# Editing a nanobody against MraZ

A tryptophan on a helix is the landmark of this site on MraZ, a transcriptional regulator from Bacteroidales. The site also takes in a helix rich in acidic side chains and a stretch of β-strand.

Target sequence: MVRFYGTASGKVDDKGRIVLPAAFRDAMVRGGAENMTLIVKMNVQQCCIDLFPAEEWERRSEKVLDNIDPELNAGDAMFWTKYNDGVSTLVPDGKLGRLSIPSELLASAGITKEVVFGGVGYKLQIWNPETRKASLLSEEEFKQTALRLSERK

Starting nanobody (VHH): QVQLQQSGGGLVQAGGSLRLSCAASGRTFSYRSMGWFRQAPGKEREFVGGITSGGGSTTYADSVRGRFTISRDDAKATVYLQMNSLKPEDTAVYYCATRFGYPSDWSENNFFIWGQGTQVTVSS

The predicted pose of the binder on its target:
């Protein structure tokens, strides 16, 4: 099972490629990722790029399908179509492990040169550094959220 | 997760026919696109043909178009590859593969779950 934790900085080269940091490539190998395939998509809520191991994408897709009824519900059918539409794949290239990110995704995420990779367990995220910094909870917000979660039982 | 079990195959003379089957476990088959790939000794795995979820579209590699037909039976959760007019160059291990939804292209890296492979040998 592939798991991504921690952060790493990177840069987009003049051909739109980004080296997948060694720690994350190693995590894919340790997790048994076949063919090193990553599912790439835009995270619509956070304005970052999500990268999923292929097996995790399969698992998530099954969970989504369990919670909808595309055969009997037109809204669910349209959602399922959109959920799967335009999902594309990346395989890190060569010995350097570069990812050729589609330019439209880089643009949508506001990425020009600098990036931050963020591992969130089941997926890896690629961010514009300033966007990520603005999206993180402050220390106080984190403490308040942790308190609310501990009070929910 | 879904598992793919392949069957069929074997030895056949040139000009003959075979039908390969690939059965999927679980109940997600109707939401999946299915692809057939093959790998001859010493060669890279190549696309043979595919069928989209819901069965609305089939696509074939030029080398097999007109000779091979893909069909699916969602009630049996099975995809078939009917191979007619077989040639010695069709000799390979044949693999079925699957994903949810529609692939953006029929390359092997767009398919995430693979069957075990079935040998097809065509003698001259």
């Amino acid at each position: 099972m592939v798991r991504f934790y921690g952060t790493a900085s990177g840069k987009v080269d003049d051909k739109g490629r980004i080296v997948l940091p060694a720690a994350f490539r190693d995590a894919m190998v340790r997790g048994g990722a076949e063919n090193m395939t990553l599912i790439v998509k835009m995270n619509v809520q956070q304005c970052c790029i999500d990268l999923f191991p292929a097996e995790e994408w399969e698992r998530r897709s099954e969970k989504v399908l369990d919670n909808i009824d595309p055969e009997l519900n037109a809204g669910d059918a349209m959602f399922w179509t959109k959920y799967n539409d335009g999902v594309s794949t990346l395989v890190p290239d060569g010995k350097l492990g570069r990812l050729s990110i589609p330019s439209e995704l880089l643009a949508s995420a506001g990425i020009t040169k600098e990036v931050v990779f963020g591992g969130v367990g089941y997926k890896l995220q690629i961010w514009n550094p300033e966007t990520r910094k603005a999206s993180l909870l402050s220390e106080e917000e984190f403490k308040q959220t942790a308190l609310r979660l501990s009070e929910r039982k | 997760q879904v598992q793919l079990q392949q069957s069929g195959g074997g030895l056949v003379q040139a000009g003959g026919s075979l039908r390969l089957s690939c059965a999927a476990s679980g109940r997600t088959f109707s939401y999946r696109s299915m692809g057939w790939f093959r790998q001859a000794p010493g060669k890279e795995r190549e696309f043979v043909g595919g069928i989209t979820s819901g069965g609305g579209s089939t696509t074939y590699a030029d080398s097999v178009r007109g000779r091979f037909t893909i069909s699916r039976d969602d009630a049996k959760a099975t995809v078939y590859l009917q191979m007619n007019s077989l040639k010695p160059e069709d000799t390979a291990v044949y693999y079925c593969a699957t994903r949810f939804g529609y692939p953006s292209d029929w390359s092997e890296n767009n398919f995430f779950i693979w069957g075990q492979g079935t040998q097809v040998t065509v003698s001259s």

All structures and binding effects here come from computation, not from measurement. Residues are numbered sequentially along each chain, without an antibody numbering scheme. Each mutant is made from the best design so far, called the current lead, and is compared with it.

## 1. R99V

Is binding up, down or flat after R99V in the binder's CDR3?

Result: Far down, by prediction. R99 only grazes target E58, N84 and V87, yet with valine the binder has no reliable placement. The short, branched side chain may lack the reach or the charge that suits this acidic surface. The starting design remains the current lead.

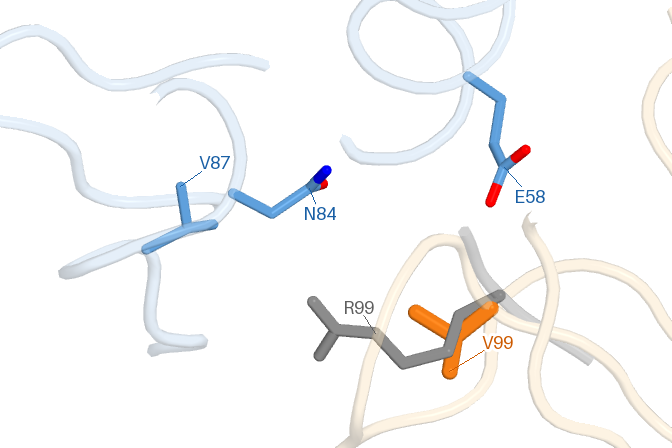
R99V beside target E58, N84 and V87, with the old side chain gray, the new one orange and target residues blue. Dashes in these pictures mark polar contacts in a single prediction; some don't hold up in repeat predictions, and the text doesn't count them.

## 2. R99K

Does R99K count as a gain, a loss or neutral for binding?

Result: A predicted loss, so arginine stays. Lysine keeps the positive charge but gives no dependable model of the complex. It costs less than valine, which suggests that charge or length helps near target E58, N84 and V87, while arginine's guanidinium group supplies something more.

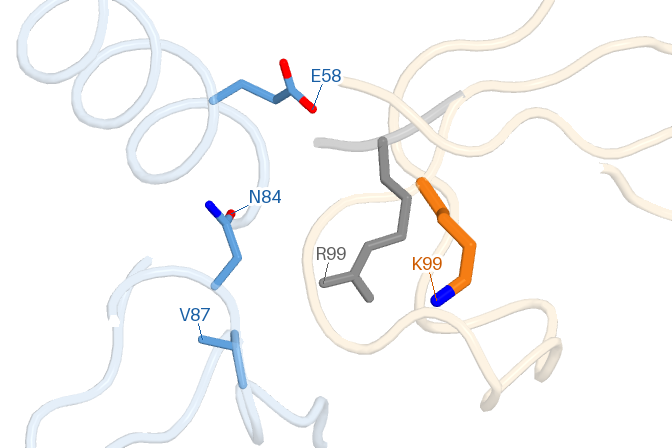
R99K laid onto the earlier design's pose, near target E58, N84 and V87.

## 3. F100S

If I introduce F100S in CDR3, does binding go down?

Result: Yes, it is predicted to drop sharply, and the edit is discarded. The F100 ring rests against target E58, S61, E62, L65 and W80, whereas the serine mutant cannot be placed with confidence. A small polar side chain probably leaves the hydrophobic surfaces of L65 and W80 uncovered.

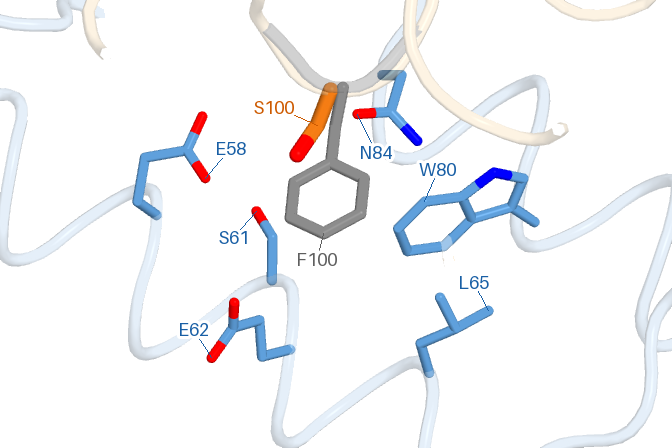
F100S laid onto the earlier design's pose, among target E58, S61, E62, L65 and W80.

## 4. F100N

Does the F100N mutant outperform the current lead at binding?

Result: No, it is predicted to underperform by a wide margin. No trustworthy pose emerges, and F100 stays. Asparagine is larger than serine, but its polar amide seems an equally poor substitute for a ring against target L65 and W80.

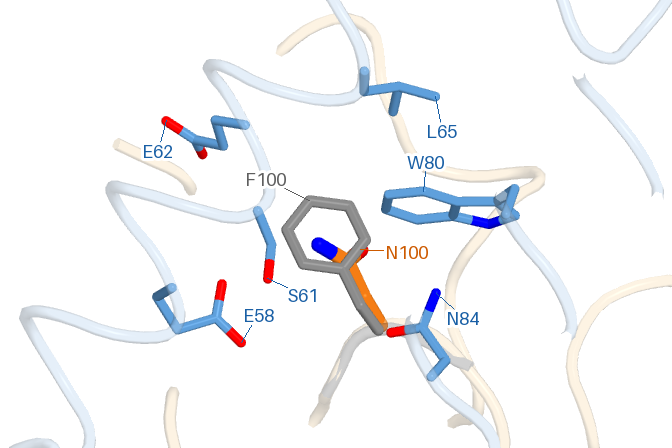
F100N overlaid on the earlier design's pose, with target E58, S61, E62, L65 and W80.

## 5. F112L

What is the verdict on F112L in CDR3: tighter, looser or the same?

Result: Looser, as modelled, so the edit is dropped. F112 lies between helix and strand residues of the target, touching I39, A54, W57, E58 and T89. The leucine mutant's placement is uncertain. Since leucine is also hydrophobic, the spot probably calls for the size or flatness of a ring.

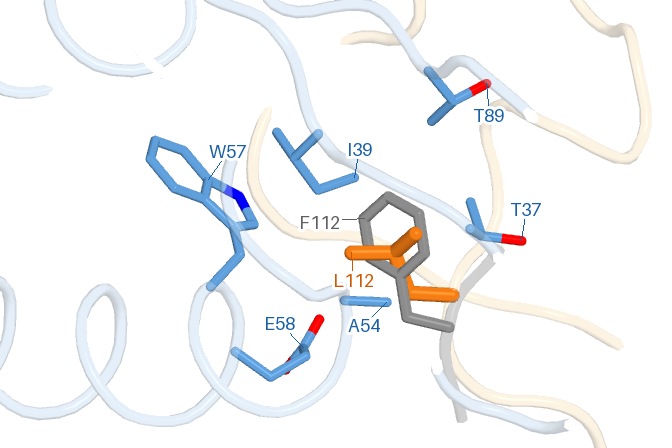
F112L among target I39, A54, W57, E58 and T89.

## 6. I113N

In what direction, if any, does I113N in CDR3 move binding?

Result: Downward, by prediction, and isoleucine stays. I113 leans on target E58, while asparagine leaves the complex without a reliable model. Glutamate has a nonpolar stem beneath its charge, which isoleucine may cover better than an amide can.

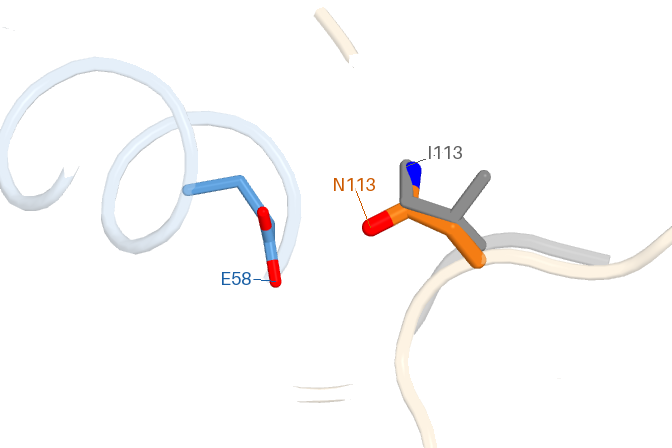
I113N next to target E58.

## 7. F112W

Is binding up, down or flat after F112W?

Result: Up, as computed, and this mutant becomes the current lead. Tryptophan keeps the contacts with target I39, W57, E58 and T89, trades A54 for V87 in this model, and forms a hydrogen bond to E58. The indole probably suits the spot because it offers both a broader ring and an NH donor, which phenylalanine lacks.

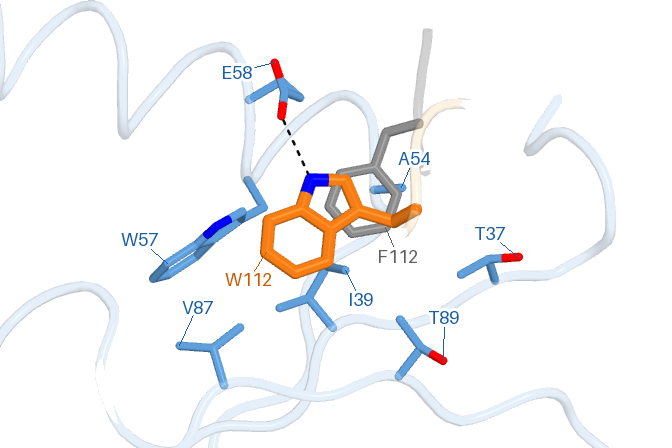
F112W among target I39, A54, W57, E58, V87 and T89.

## 8. Y31D

Is Y31D in CDR1 a gain, a loss or neutral for binding?

Result: A predicted loss, so tyrosine stays. In the current lead, Y31 lies against target L65 and P70. Aspartate reaches only L65, and binder S30 loses its hydrogen bond to target E71. Both the smaller surface and a negative charge near that acidic loop may contribute.

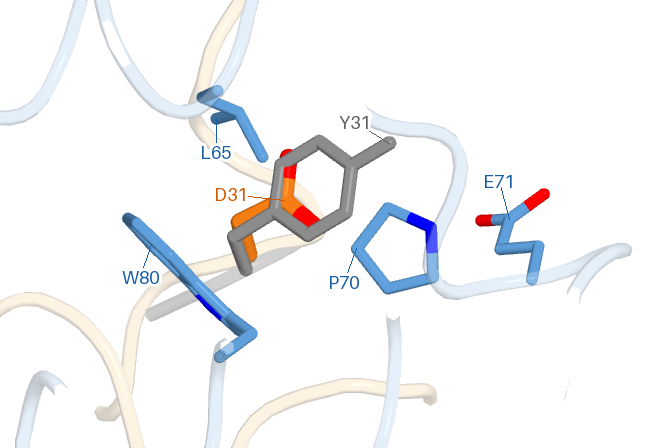
Y31D near target L65, P70, E71 and W80.

## 9. S30L

If I introduce S30L in CDR1, does binding go down?

Result: No, predicted binding holds steady. Serine's hydrogen bond to target E71 gives way to leucine packing against the same residue. The exchange appears to be about even, so that bond looks dispensable. The current lead keeps S30.

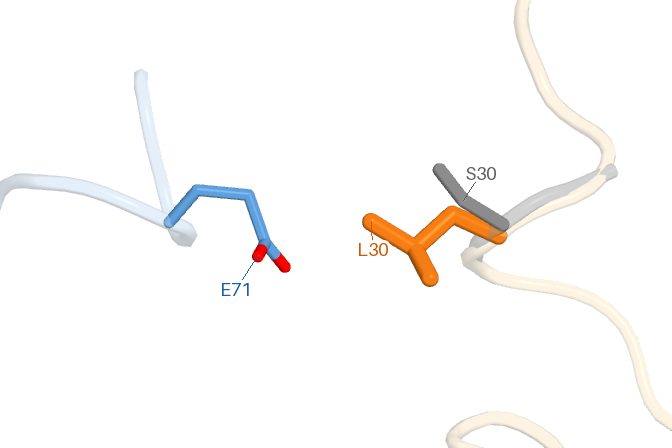
S30L beside target E71.

## 10. N110Y

Does the CDR3 mutant N110Y outperform the current lead?

Result: Yes, it is predicted to bind better, and N110Y is carried forward with F112W. Asparagine makes only glancing contact with target V87 and S88, whereas tyrosine settles against both. The ring probably helps by covering surface that the shorter side chain leaves open.

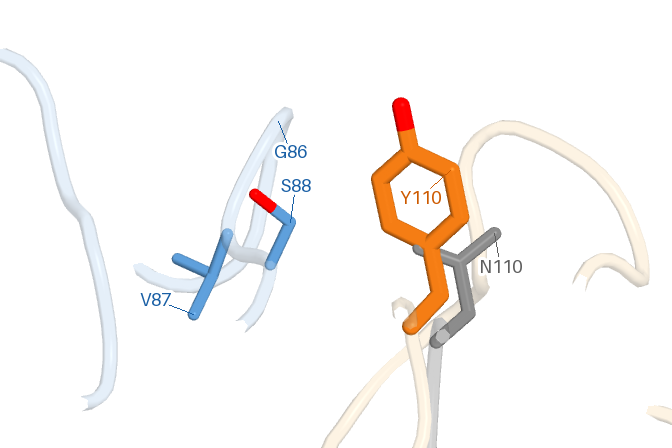
N110Y alongside target G86, V87 and S88.

## 11. Y110F

Is binding tighter, looser or the same with Y110F?

Result: About the same, as modelled. Phenylalanine rests on target V87 and S88 just as tyrosine does, which suggests that the hydroxyl adds little. The current lead keeps Y110.

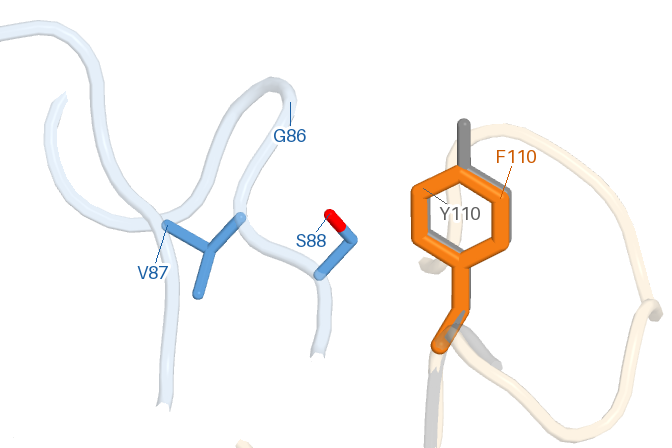
Y110F alongside target G86, V87 and S88.

## 12. N109E

Which way, if any, does N109E in CDR3 move binding?

Result: Downward, by prediction, so N109 stays. Both residues make the same hydrogen bonds with target T89, including one from backbone to backbone, so the contacts do not explain the drop. Added negative charge facing an acidic site is one possible cause.

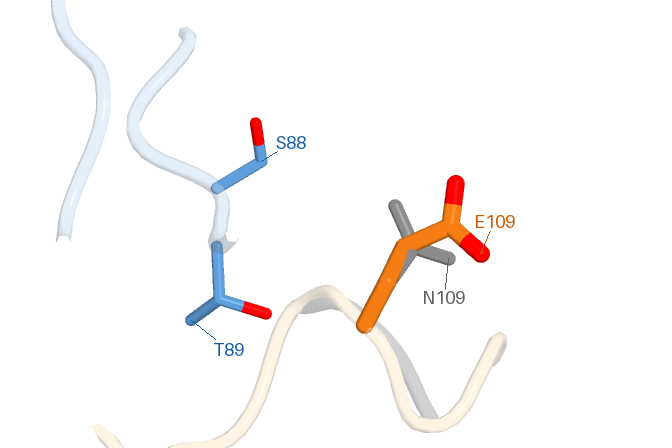
N109E near target S88 and T89.

## 13. T28Y

Is binding up, down or flat after T28Y in CDR1?

Result: Up, as computed, and T28Y joins N110Y/F112W in the current lead. Threonine scarcely reaches target E62 and L65. Tyrosine lies against both and hydrogen-bonds to target D66, while binder F100 regains its contact with E62. A long ring with a polar tip seems well matched to this partly hydrophobic, partly acidic helix.

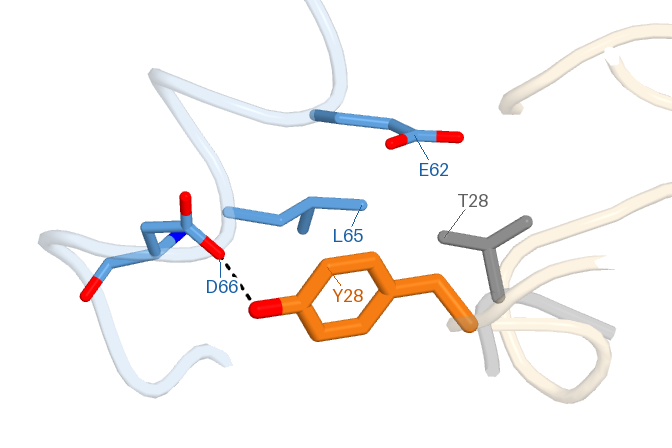
T28Y beside target E62, L65 and D66.

## 14. R99N

Should R99N be labelled a gain, a loss or neutral for binding?

Result: A large predicted loss, and arginine stays. In the current lead, R99 hydrogen-bonds to the backbone of target N84 and V87, whereas asparagine bonds to target W57. Binder W112 picks up target E55, but binder Q1 loses that contact and binder Y110 comes away from V87 and S88. Arginine's long reach to the backbone may therefore help to seat other parts of the nanobody.

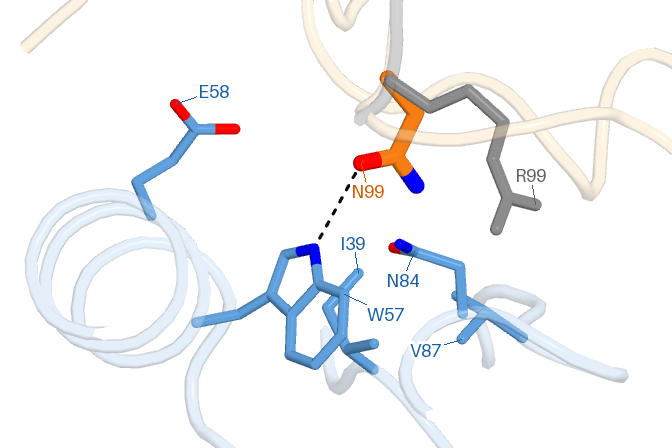
R99N among target I39, W57, E58, N84 and V87.

## 15. F100Q

If I introduce F100Q, does binding go down?

Result: Yes, it is predicted to drop, so F100 stays. Glutamine still touches target W80 but gives up E58, S61, E62 and L65. A new contact between binder Y31 and target E71 does not make up the difference. As with serine and asparagine, a polar side chain seems unable to replace the ring's broad packing.

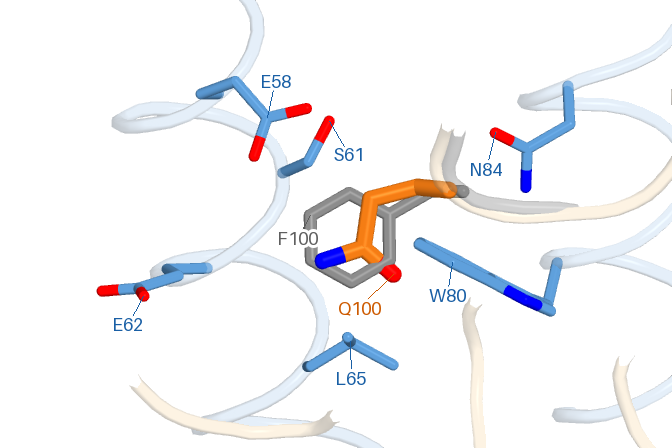
F100Q among target E58, S61, E62, L65 and W80.

## 16. Y110K

Does the Y110K mutant outperform the current lead at binding?

Result: No, they are predicted to perform alike, and Y110 stays. Lysine keeps the contact with target S88 and loses V87. A ring is apparently not essential here: lysine's long chain may pack well enough, or its positive charge may compensate near an acidic target.

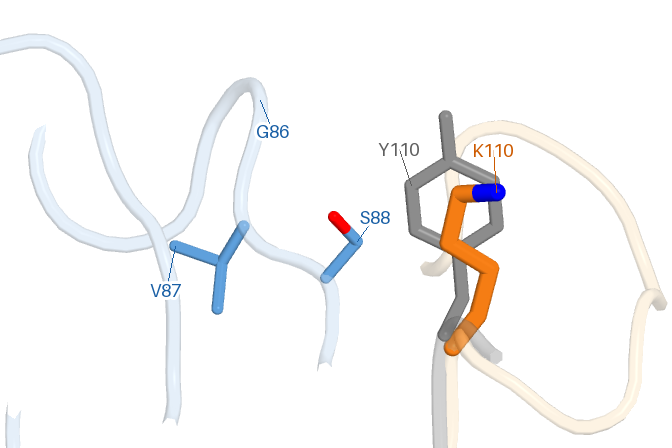
Y110K alongside target G86, V87 and S88.

## Which design comes out best?

The best design is T28Y/N110Y/F112W. It is predicted to bind far better than the starting nanobody, and its interface is modelled with confidence.

Final sequence: QVQLQQSGGGLVQAGGSLRLSCAASGRYFSYRSMGWFRQAPGKEREFVGGITSGGGSTTYADSVRGRFTISRDDAKATVYLQMNSLKPEDTAVYYCATRFGYPSDWSENYFWIWGQGTQVTVSS

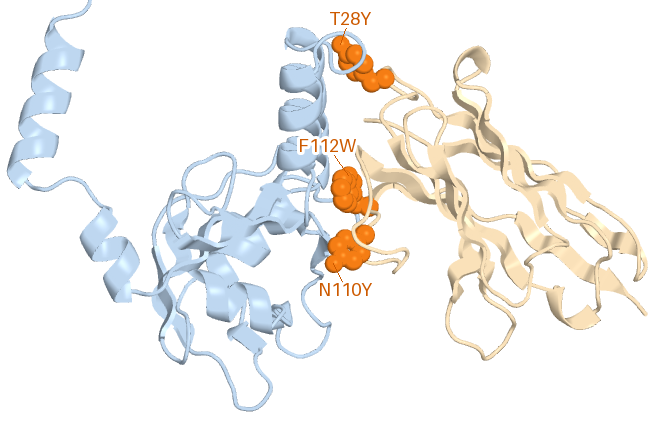
The whole final complex, with the target pale blue, the binder pale orange and the side chains changed by T28Y/N110Y/F112W as orange spheres.

## What does this target want from a binder?

The predictions favor an interface built around binder positions 99, 100 and 112 in CDR3. Position 99 wants arginine, which reaches the backbone of target N84 and V87; even lysine falls short. Position 100 wants a hydrophobic ring against target L65 and W80, although only polar alternatives to phenylalanine are tried. Position 112 does best with tryptophan, which in the final model touches target I39, A54, W57, V87 and T89 and hydrogen-bonds to E58.

Around that core, the predictions favor binder tyrosines at 28 and 31, both on target L65, and isoleucine at 113 against target E58. Binder position 110 is more tolerant, with tyrosine, phenylalanine and lysine performing alike, and position 30 accepts serine or leucine. In the final model, binder R27 forms salt bridges with target E62 and D66, and binder R32 with target E58, though no edit tests their worth.

The changes to avoid, by these predictions, are replacing binder R99, swapping the rings at 31, 100 or 112 for smaller side chains, making 113 polar, and placing acidic residues at 31 or 109.